Shaping a nanobody against a DNA repair methyltransferase

A glutamate on a helix, just ahead of a proline-bearing loop, is the landmark of this site. It belongs to the target, the methylated-DNA--protein-cysteine methyltransferase of a Saprospiraceae bacterium, possibly shown here as a single domain. All structures are computed, so every effect on binding is a prediction rather than a measurement.

Target sequence: MQSPTYFDFISSPIGFWTVEANDSAITAIKYDKNKPHILINPSSITDRAKQQLIEYFDNERTTFDLPLNTSEYSSFYKAVWSAVEEIPYGKTSSYSQVAHHINNPKSVRAVGMANGKNPFPIIIPCHRVIGKDNSLTGYASGIKIKKWLLEHEGSIPVQKMLFE

Starting nanobody: QVQLVESGGGSVQAGGSLRLSCAASGVTGIISRMGWFRQAPGKQREFVAAIGRSGNYTYYADSVKGRFTITRDNAKNTMYLQMDSLKPEDTAVYYCNARVRVSYGTRPDYWGQGTQVTVSS

Modelled complex:
């Protein structure tokens, strides 16, 4: 049985990010467009995650040093997330490049699924994995968040002309 | 304690070449991504190049693509940056960086002390 769940959240330019942890590690990062309706129960681990996420959104941090609980996930999911984590801030990789990186070049669709099931967005930078056509059809809110993160990191140009 | 030690910096005329090395010691986990960053006086530290654990994936800043080549020798825990066609704007302190995965969960970054590269016009 896990220790009591700790959780807190931060505000960002694109909405709110809830941090969930147990006694030893972050267990989830969750996006919500609206302020979460949660009873805050912070810990030293959630405090570290909040500080690092605030620094990331303030352009003061490009990497994270946080303990992540991946114990319940398959070795394939862990391998994909390990490869995704190697993609530098401001850079991107294709799903096929990630599949090749993990020595499983036929696994491109499975890589896409694993990337989409990432429980630690931003920290494990699934937004840095893109399709060969630079788009993935899917959830509109997910595409907008992904695009914003890429613009924030400078890997794609900021689209300012649409705001006139 | 993980330590990263850069070497190979120095002064060179524009158009010249230098080869930087970064040796890692004291590693108690797996070195995943390694990379180079640089910082000119009065400027923010900027990304130069990175290389994944397999050695098959490299990333470069646009300003250095085609001129710099990053490689890594995992048997020696050493990373290299071959810097060709150097320009005065490449003048900076170059820092090596490594992410280490130490058992379950943690992902510390380590930084070298830096090595000066000066390119005169």
């Amino acid at each position: 049985m896990q220790s009591p769940t700790y959780f807190d959240f931060i505000s960002s330019p694109i909405g709110f990010w809830t941090v969930e942890a147990n006694d030893s590690a972050i267990t989830a990062i969750k996006y919500d467009k609206n302020k979460p309706h949660i009873l805050i129960n912070p810990s030293s681990i959630t405090d570290r995650a909040k500080q690092q996420l605030i620094e990331y959104f303030d352009n003061e941090r490009t990497t994270f040093d946080l303990p992540l609980n991946t114990s319940e996930y398959s070795s394939f999911y862990k391998a994909v997330w390990s490869a995704v984590e190697e993609i530098p801030y401001g850079k991107t990789s294709s799903y096929s490049q990630v599949a090749h990186h993990i020595n499983n070049p036929k696994s491109v669709r499975a890589v896409g699924m694993a990337n989409g099931k990432n429980p630690f967005p931003i920290i494990i930078p699934c937004h840095r994995v893109i399709g060969k056509d630079n788009s993935l059809t899917g959830y509109a809110s997910g595409i907008k968040i992904k695009k914003w993160l890429l613009e924030h990191e400078g890997s794609i140009p900021v689209q300012k002309m649409l705001f006139e | 304690q993980v330590q990263l030690v850069e070497s190979g910096g120095g002064s060179v005329q524009a158009g010249g070449s230098l080869r930087l090395s970064c040796a890692a010691s004291g590693v108690t986990g797996i070195i995943s991504r390694m990379g180079w960053f640089r910082q000119a006086p009065g400027k923010q530290r900027e990304f130069v190049a990175a290389i994944g654990r397999s050695g098959n994936y490299t990333y470069y800043a646009d300003s250095v693509k085609g001129r710099f080549t990053i490689t890594r020798d995992n048997a020696k825990n050493t990373m290299y940056l071959q810097m060709d066609s150097l320009k005065p704007e490449d003048t900076a302190v170059y820092y090596c960086n490594a992410r280490v995965r130490v058992s379950y969960g943690t992902r510390p970054d380590y930084w070298g002390q830096g090595t000066q590269v000066t390119v005169s016009s």

Numbering runs sequentially along each chain, with no antibody scheme, and the landmark is the target's Glu86. Each round edits the binder and is compared with the working design, the best so far.

Round 1. Q: In CDR3, Thr106 rests against the target's Pro67. What does p.Thr106Val do? A: Predicted affinity falls, and the starting nanobody remains the working design. Valine only grazes the target's Asp65. Trading a hydroxyl for a methyl may suit this acidic neighbor poorly, though the contacts leave the cause open.

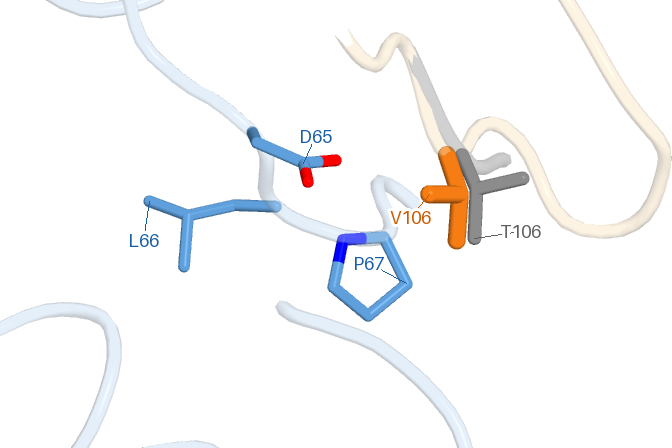
p.Thr106Val near the target's Asp65, Leu66 and Pro67, with the old side chain gray, the new one orange and target residues blue. These views use one predicted model apiece and draw its polar contacts as dashes; the text follows the consensus of the predictions, so the two can differ.

Round 2. Q: With Thr106 still against the target's Pro67, how does p.Thr106Arg fare? A: This variant is predicted to bind more tightly and becomes the working design. Arginine keeps the Pro67 contact and forms a salt bridge with the target's Asp65, despite the like charge of the target's Arg48 nearby. The binder's Pro108 and Asp109 also settle against the target's Asp65 and Thr63, respectively. The gain may reflect a better seated loop as much as the charge pair.

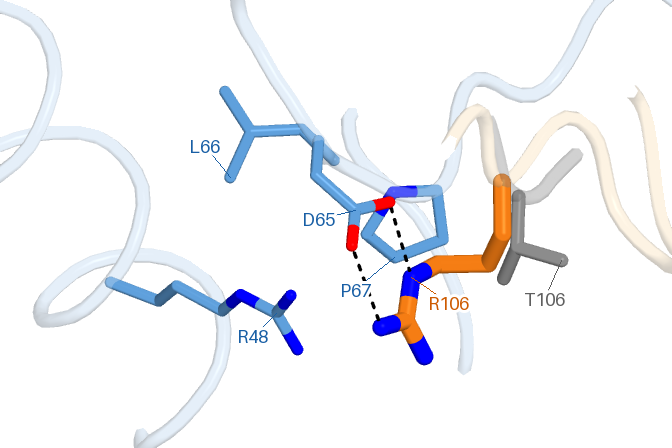
p.Thr106Arg with the target's Arg48, Asp65, Leu66 and Pro67.

Round 3. Q: The backbone of Arg53 in CDR2 hydrogen-bonds to the target's Glu86, and Pro108 in CDR3 leans on the target's Asp65. What follows from p.Arg53Gln/p.Pro108Thr? A: Computed binding goes down sharply, so both edits are dropped. Gln53 keeps the backbone bond, but Thr108 hardly reaches Asp65, and the binder's Arg107 loses its backbone bond to that aspartate. Less positive charge near Glu86 or a looser CDR3 could be responsible; the paired edits cannot be separated.

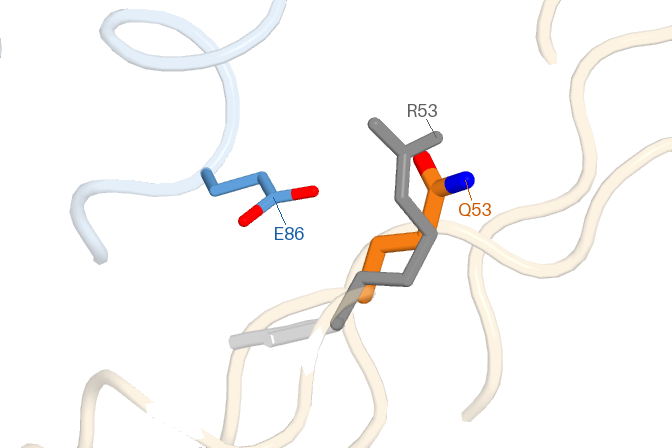
p.Arg53Gln beside the target's Glu86.

Round 4. Q: Asn56 in CDR2 has no lasting contact with the target. What happens with p.Asn56Arg? A: Predicted affinity holds about level, and the edit is not kept. Arginine finds no stable partner either, which probably explains why the added charge earns nothing here.

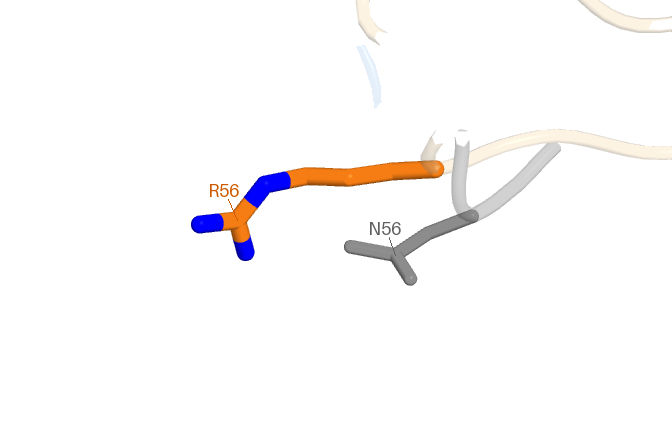
p.Asn56Arg, with no target residue close enough to be drawn.

Round 5. Q: Tyr59 in CDR2 lies against the target's Ile87, Pro88 and Lys91 and hydrogen-bonds to its Ser93. What comes of p.Tyr59Gln? A: Predicted affinity decreases steeply, and tyrosine stays. The variant cannot be placed reliably on the target. Glutamine can hydrogen-bond, but it presumably cannot replace the broad ring covering this loop.

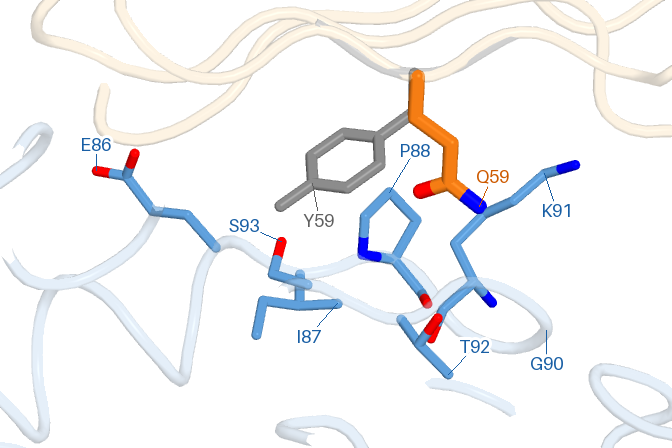
p.Tyr59Gln, laid onto the earlier design's pose, near the target's Ile87, Pro88, Lys91 and Ser93.

Round 6. Q: Arg101 in CDR3 touches and hydrogen-bonds to the target's Ser82. How does p.Arg101Lys compare? A: Computed binding barely moves, so the working design keeps arginine. Lysine makes the hydrogen bond to Ser82 as well, suggesting that either long, positive donor serves on this helix.

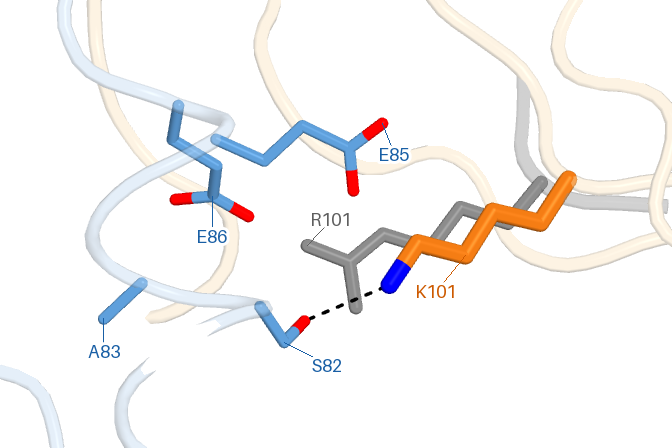
p.Arg101Lys with the target's Ser82, Glu85 and Glu86.

Round 7. Q: Pro108 in CDR3 sits against the target's Asp65. What is the effect of p.Pro108Leu? A: Predicted affinity is essentially unchanged, and the edit is left behind. Leucine packs against Asp65 too, although the binder's Arg107 loses its backbone bond there. Proline's rigid ring appears dispensable when another side chain fills the space.

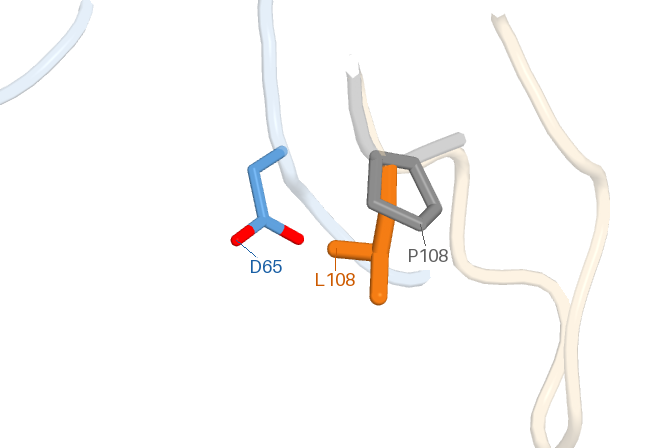
p.Pro108Leu beside the target's Asp65.

Round 8. Q: Arg106 pairs with the target's Asp65 and touches its Pro67, while Pro108 also meets Asp65. Where does p.Arg106Thr/p.Pro108Glu lead? A: The variant is predicted to bind more weakly, and neither edit is adopted. Thr106 makes no persistent contact, Glu108 only brushes Asp65, and the binder's Arg107 and Asp109 lose contacts too. Undoing round 2 could account for this, as could placing an acid beside an acid.

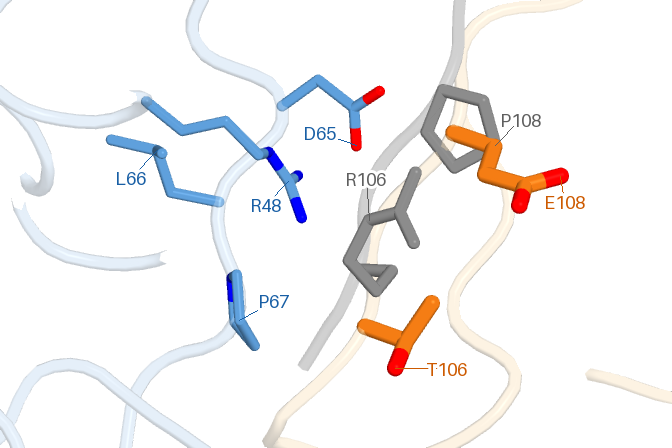
p.Arg106Thr/p.Pro108Glu near the target's Arg48, Asp65, Leu66 and Pro67.

Round 9. Q: Tyr59 spans the target's Ile87, Pro88, Lys91 and Ser93. What does p.Tyr59Pro bring? A: Predicted affinity falls a long way, and the working design stands. No dependable binding pose emerges. Proline lacks tyrosine's reach and hydroxyl and may distort the strand; together with glutamine, it suggests a need for the aromatic side chain.

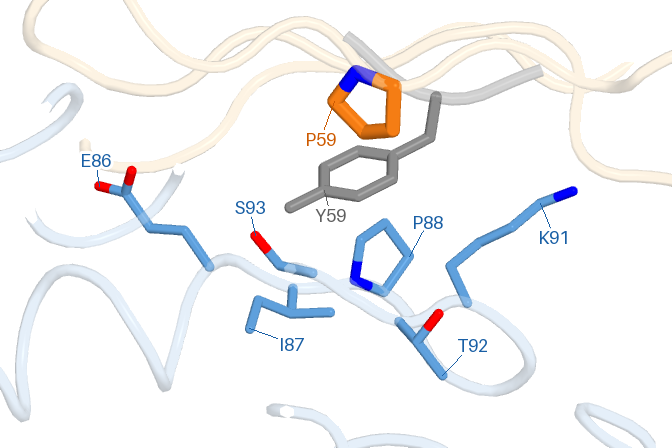
p.Tyr59Pro near the target's Ile87, Pro88, Lys91 and Ser93.

Round 10. Q: Ser32 in CDR1 nestles against the target's Glu86. How does p.Ser32Tyr turn out? A: Computed binding goes down, so serine is retained. Tyrosine merely skims the target's Glu85 and Glu86, and a new salt bridge from the binder's Arg101 to Glu85 does not compensate. The ring probably adds bulk where it finds no useful surface.

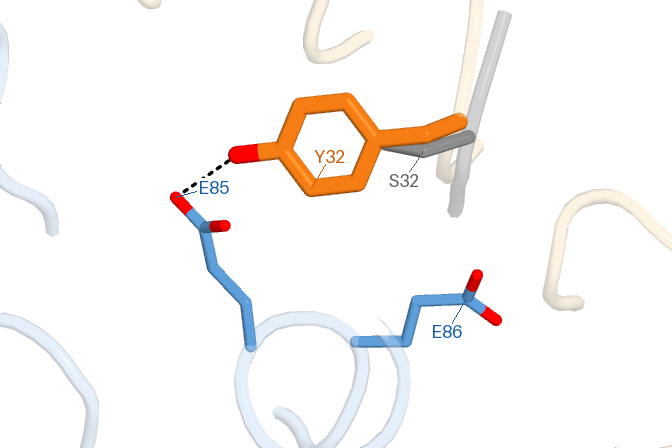
p.Ser32Tyr beside the target's Glu85 and Glu86.

Round 11. Q: Gly52 in CDR2 makes only glancing contact with the target's Glu86. What results from p.Gly52Val? A: Predicted affinity increases, and valine joins the working design. It packs against the target's Glu86 and His101, apparently filling a gap that glycine leaves open. Nearby, the binder's Tyr57 trades a hydrogen bond to the target's Ser93 for one to its Gln97, and the binder's Ser32 comes away from Glu86.

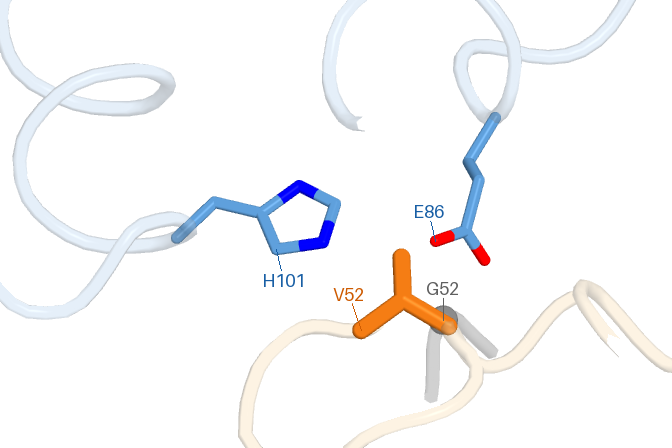
p.Gly52Val with the target's Glu86 and His101.

Round 12. Q: Arg33 in CDR1 hydrogen-bonds to the target's Glu86 and Ile87 and packs against its Glu86 and Pro88. Pro108 touches the target's Asp65. What about p.Arg33Leu/p.Pro108Tyr? A: This pair is predicted to bind far more weakly and is discarded. The model finds no trustworthy placement for it. Leucine's side chain cannot hydrogen-bond and tyrosine may crowd Asp65, but neither edit can be blamed alone.

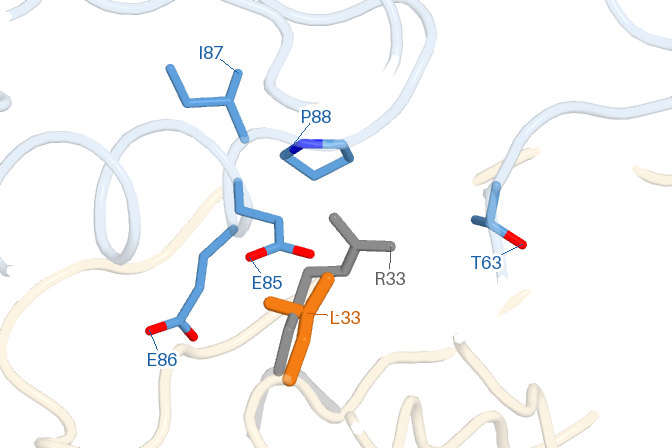
p.Arg33Leu, laid onto the earlier design's pose, near the target's Glu85, Glu86, Ile87 and Pro88.

Round 13. Q: In CDR2, Asn56 has no settled partner, while Tyr57 touches and hydrogen-bonds to the target's Gln97. What does p.Asn56Arg/p.Tyr57Leu do? A: Predicted affinity rises, and both edits are carried forward. Arg56 now lies along the target's His100, His101 and Asn103 and hydrogen-bonds to the His101 backbone. Leu57 packs against the target's Gln97 and His101, and the binder's Ser54 gains a hydrogen bond to that histidine. Since arginine alone made no difference in round 4, the smaller leucine may let it reach the helix. However, Val52 has arrived in between, and leucine is not tested alone.

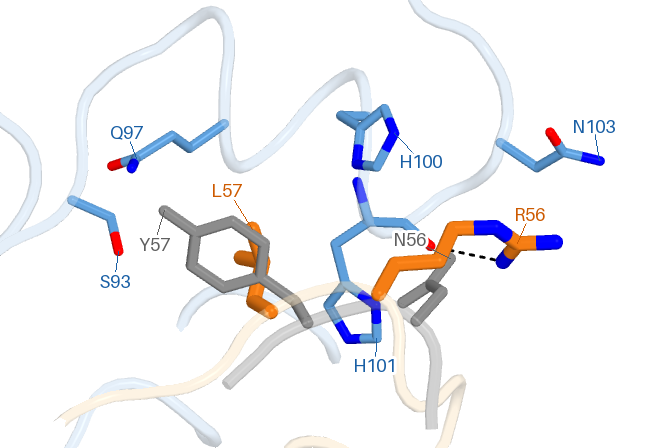
p.Asn56Arg/p.Tyr57Leu with the target's Gln97, His100, His101 and Asn103.

Round 14. Q: Arg106 now packs against the target's Arg48 and Asp65, with a salt bridge to the latter. How does p.Arg106Pro fare? A: Computed binding stays about the same, and arginine is kept. Proline only lightly touches the target's Asp65, Leu66 and Pro67, so the contacts do not explain the tie. The salt bridge seems optional here, perhaps because proline steadies the loop or removes repulsion from Arg48.

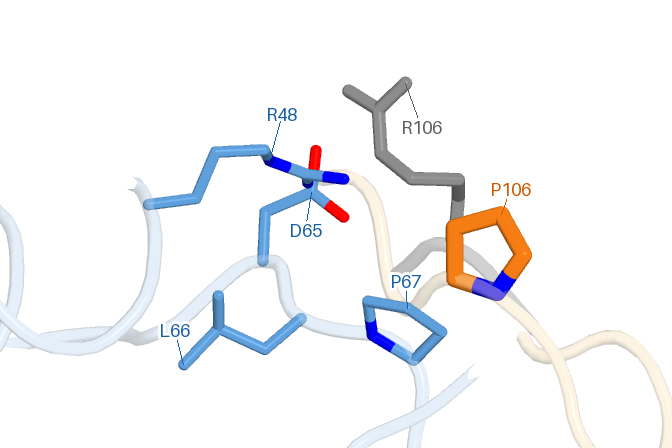
p.Arg106Pro near the target's Arg48, Asp65, Leu66 and Pro67.

Round 15. Q: Arg33 still holds the target's Glu86, Ile87 and Pro88. What follows from p.Arg33Thr? A: There is little change in predicted affinity, and the working design stays as it is. Threonine gives up Ile87 and Pro88 but hydrogen-bonds to both the backbone and the side chain of Glu86, while the binder's Ser32 returns to that glutamate. Hydrogen bonding may matter more here than length or charge, which would also fit round 12.

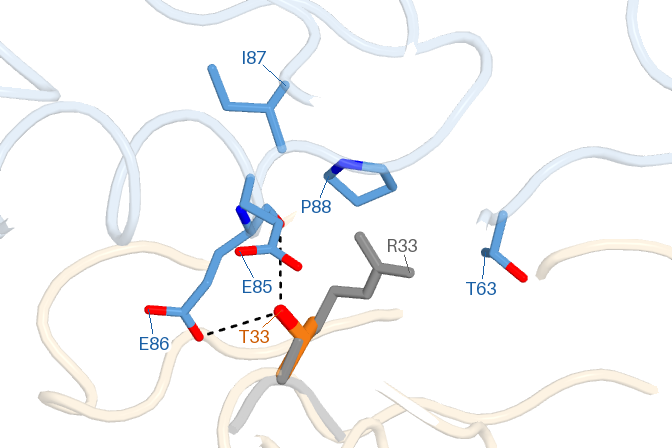
p.Arg33Thr with the target's Glu85, Glu86, Ile87 and Pro88.

Round 16. Q: Val52 sits against the target's Glu86 and His101. What is the effect of p.Val52Tyr? A: Computed binding goes down drastically, so valine remains. The complex no longer has a convincing pose. A space that suits valine is probably too tight for an aromatic ring.

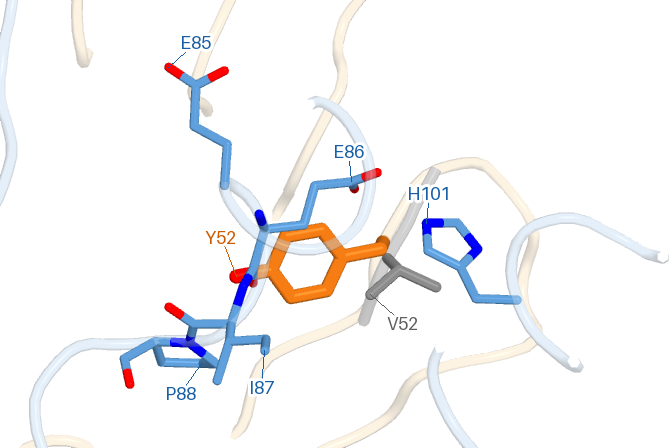
p.Val52Tyr, laid onto the earlier design's pose, near the target's Glu86 and His101.

Round 17. Q: Arg101 hydrogen-bonds to the target's Ser82. What comes of p.Arg101Leu? A: Predicted affinity decreases greatly, and the edit is set aside. Leucine holds no lasting contact, while the binder's Arg99 and Arg107 lose contacts with the target's Thr63 and Leu66, respectively. Given that lysine is tolerated, this position likely needs a hydrogen-bond donor, a positive charge or both.

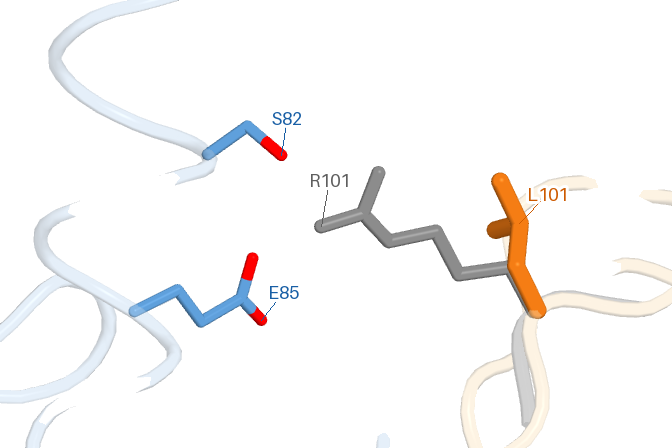
p.Arg101Leu near the target's Ser82 and Glu85.

Round 18. Q: With Val52 packed against the target's Glu86 and His101, how does p.Val52Arg compare? A: The variant is predicted to bind much more weakly, and valine is retained. Its position on the target cannot be modeled with confidence. Arginine could in principle pair with Glu86, but, as with tyrosine, size appears to be the obstacle.

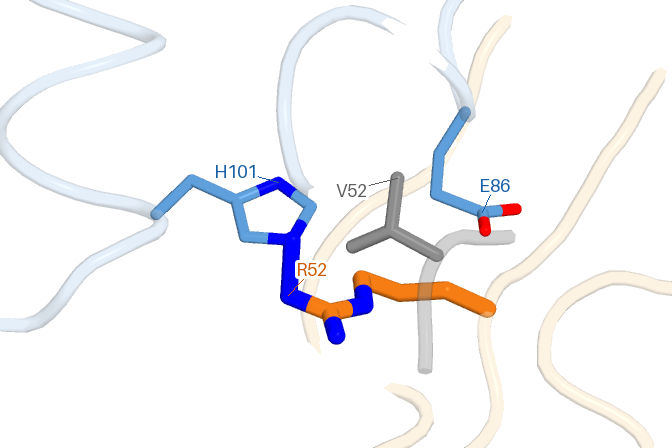
p.Val52Arg near the target's Glu86 and His101.

The best design overall is the one from round 13, carrying p.Gly52Val/p.Asn56Arg/p.Tyr57Leu/p.Thr106Arg. Its interface is modeled with confidence, and it is predicted to bind far more tightly than the starting nanobody.

Final nanobody: QVQLVESGGGSVQAGGSLRLSCAASGVTGIISRMGWFRQAPGKQREFVAAIVRSGRLTYYADSVKGRFTITRDNAKNTMYLQMDSLKPEDTAVYYCNARVRVSYGRRPDYWGQGTQVTVSS

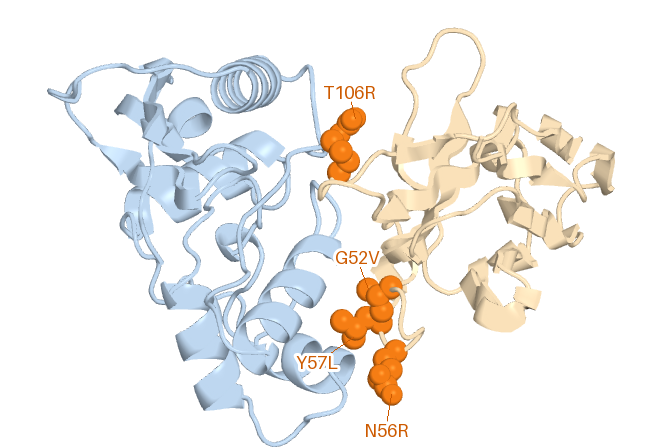
The whole final complex, with the target pale blue, the binder pale orange and the side chains that differ from the start as orange spheres.

So what does this target want? Around its Glu86, the predictions favor a hydrogen-bonding side chain at binder position 33, either arginine or threonine, and a compact hydrophobic one at 52, where valine also reaches the target's His101. They favor Tyr59 over the target's loop from Ile87 to Ser93, and Arg56 together with Leu57 along the helix bearing its Gln97, His100 and His101.

In CDR3, the predictions favor arginine or lysine at 101, facing the target's Ser82. Near the target's Asp65, arginine or proline serves at 106, and proline or leucine at 108. The binder's Arg99 and Arg107 form salt bridges with the target's Glu85, and its Phe47, Tyr60 and Asp109 add further contacts, though no round tests these positions.

The computed results argue against large side chains at binder position 52, tyrosine at 32, leucine at 101, valine at 106 and giving up the aromatic ring at 59. Added positive charge is favored only where it has both room and a partner.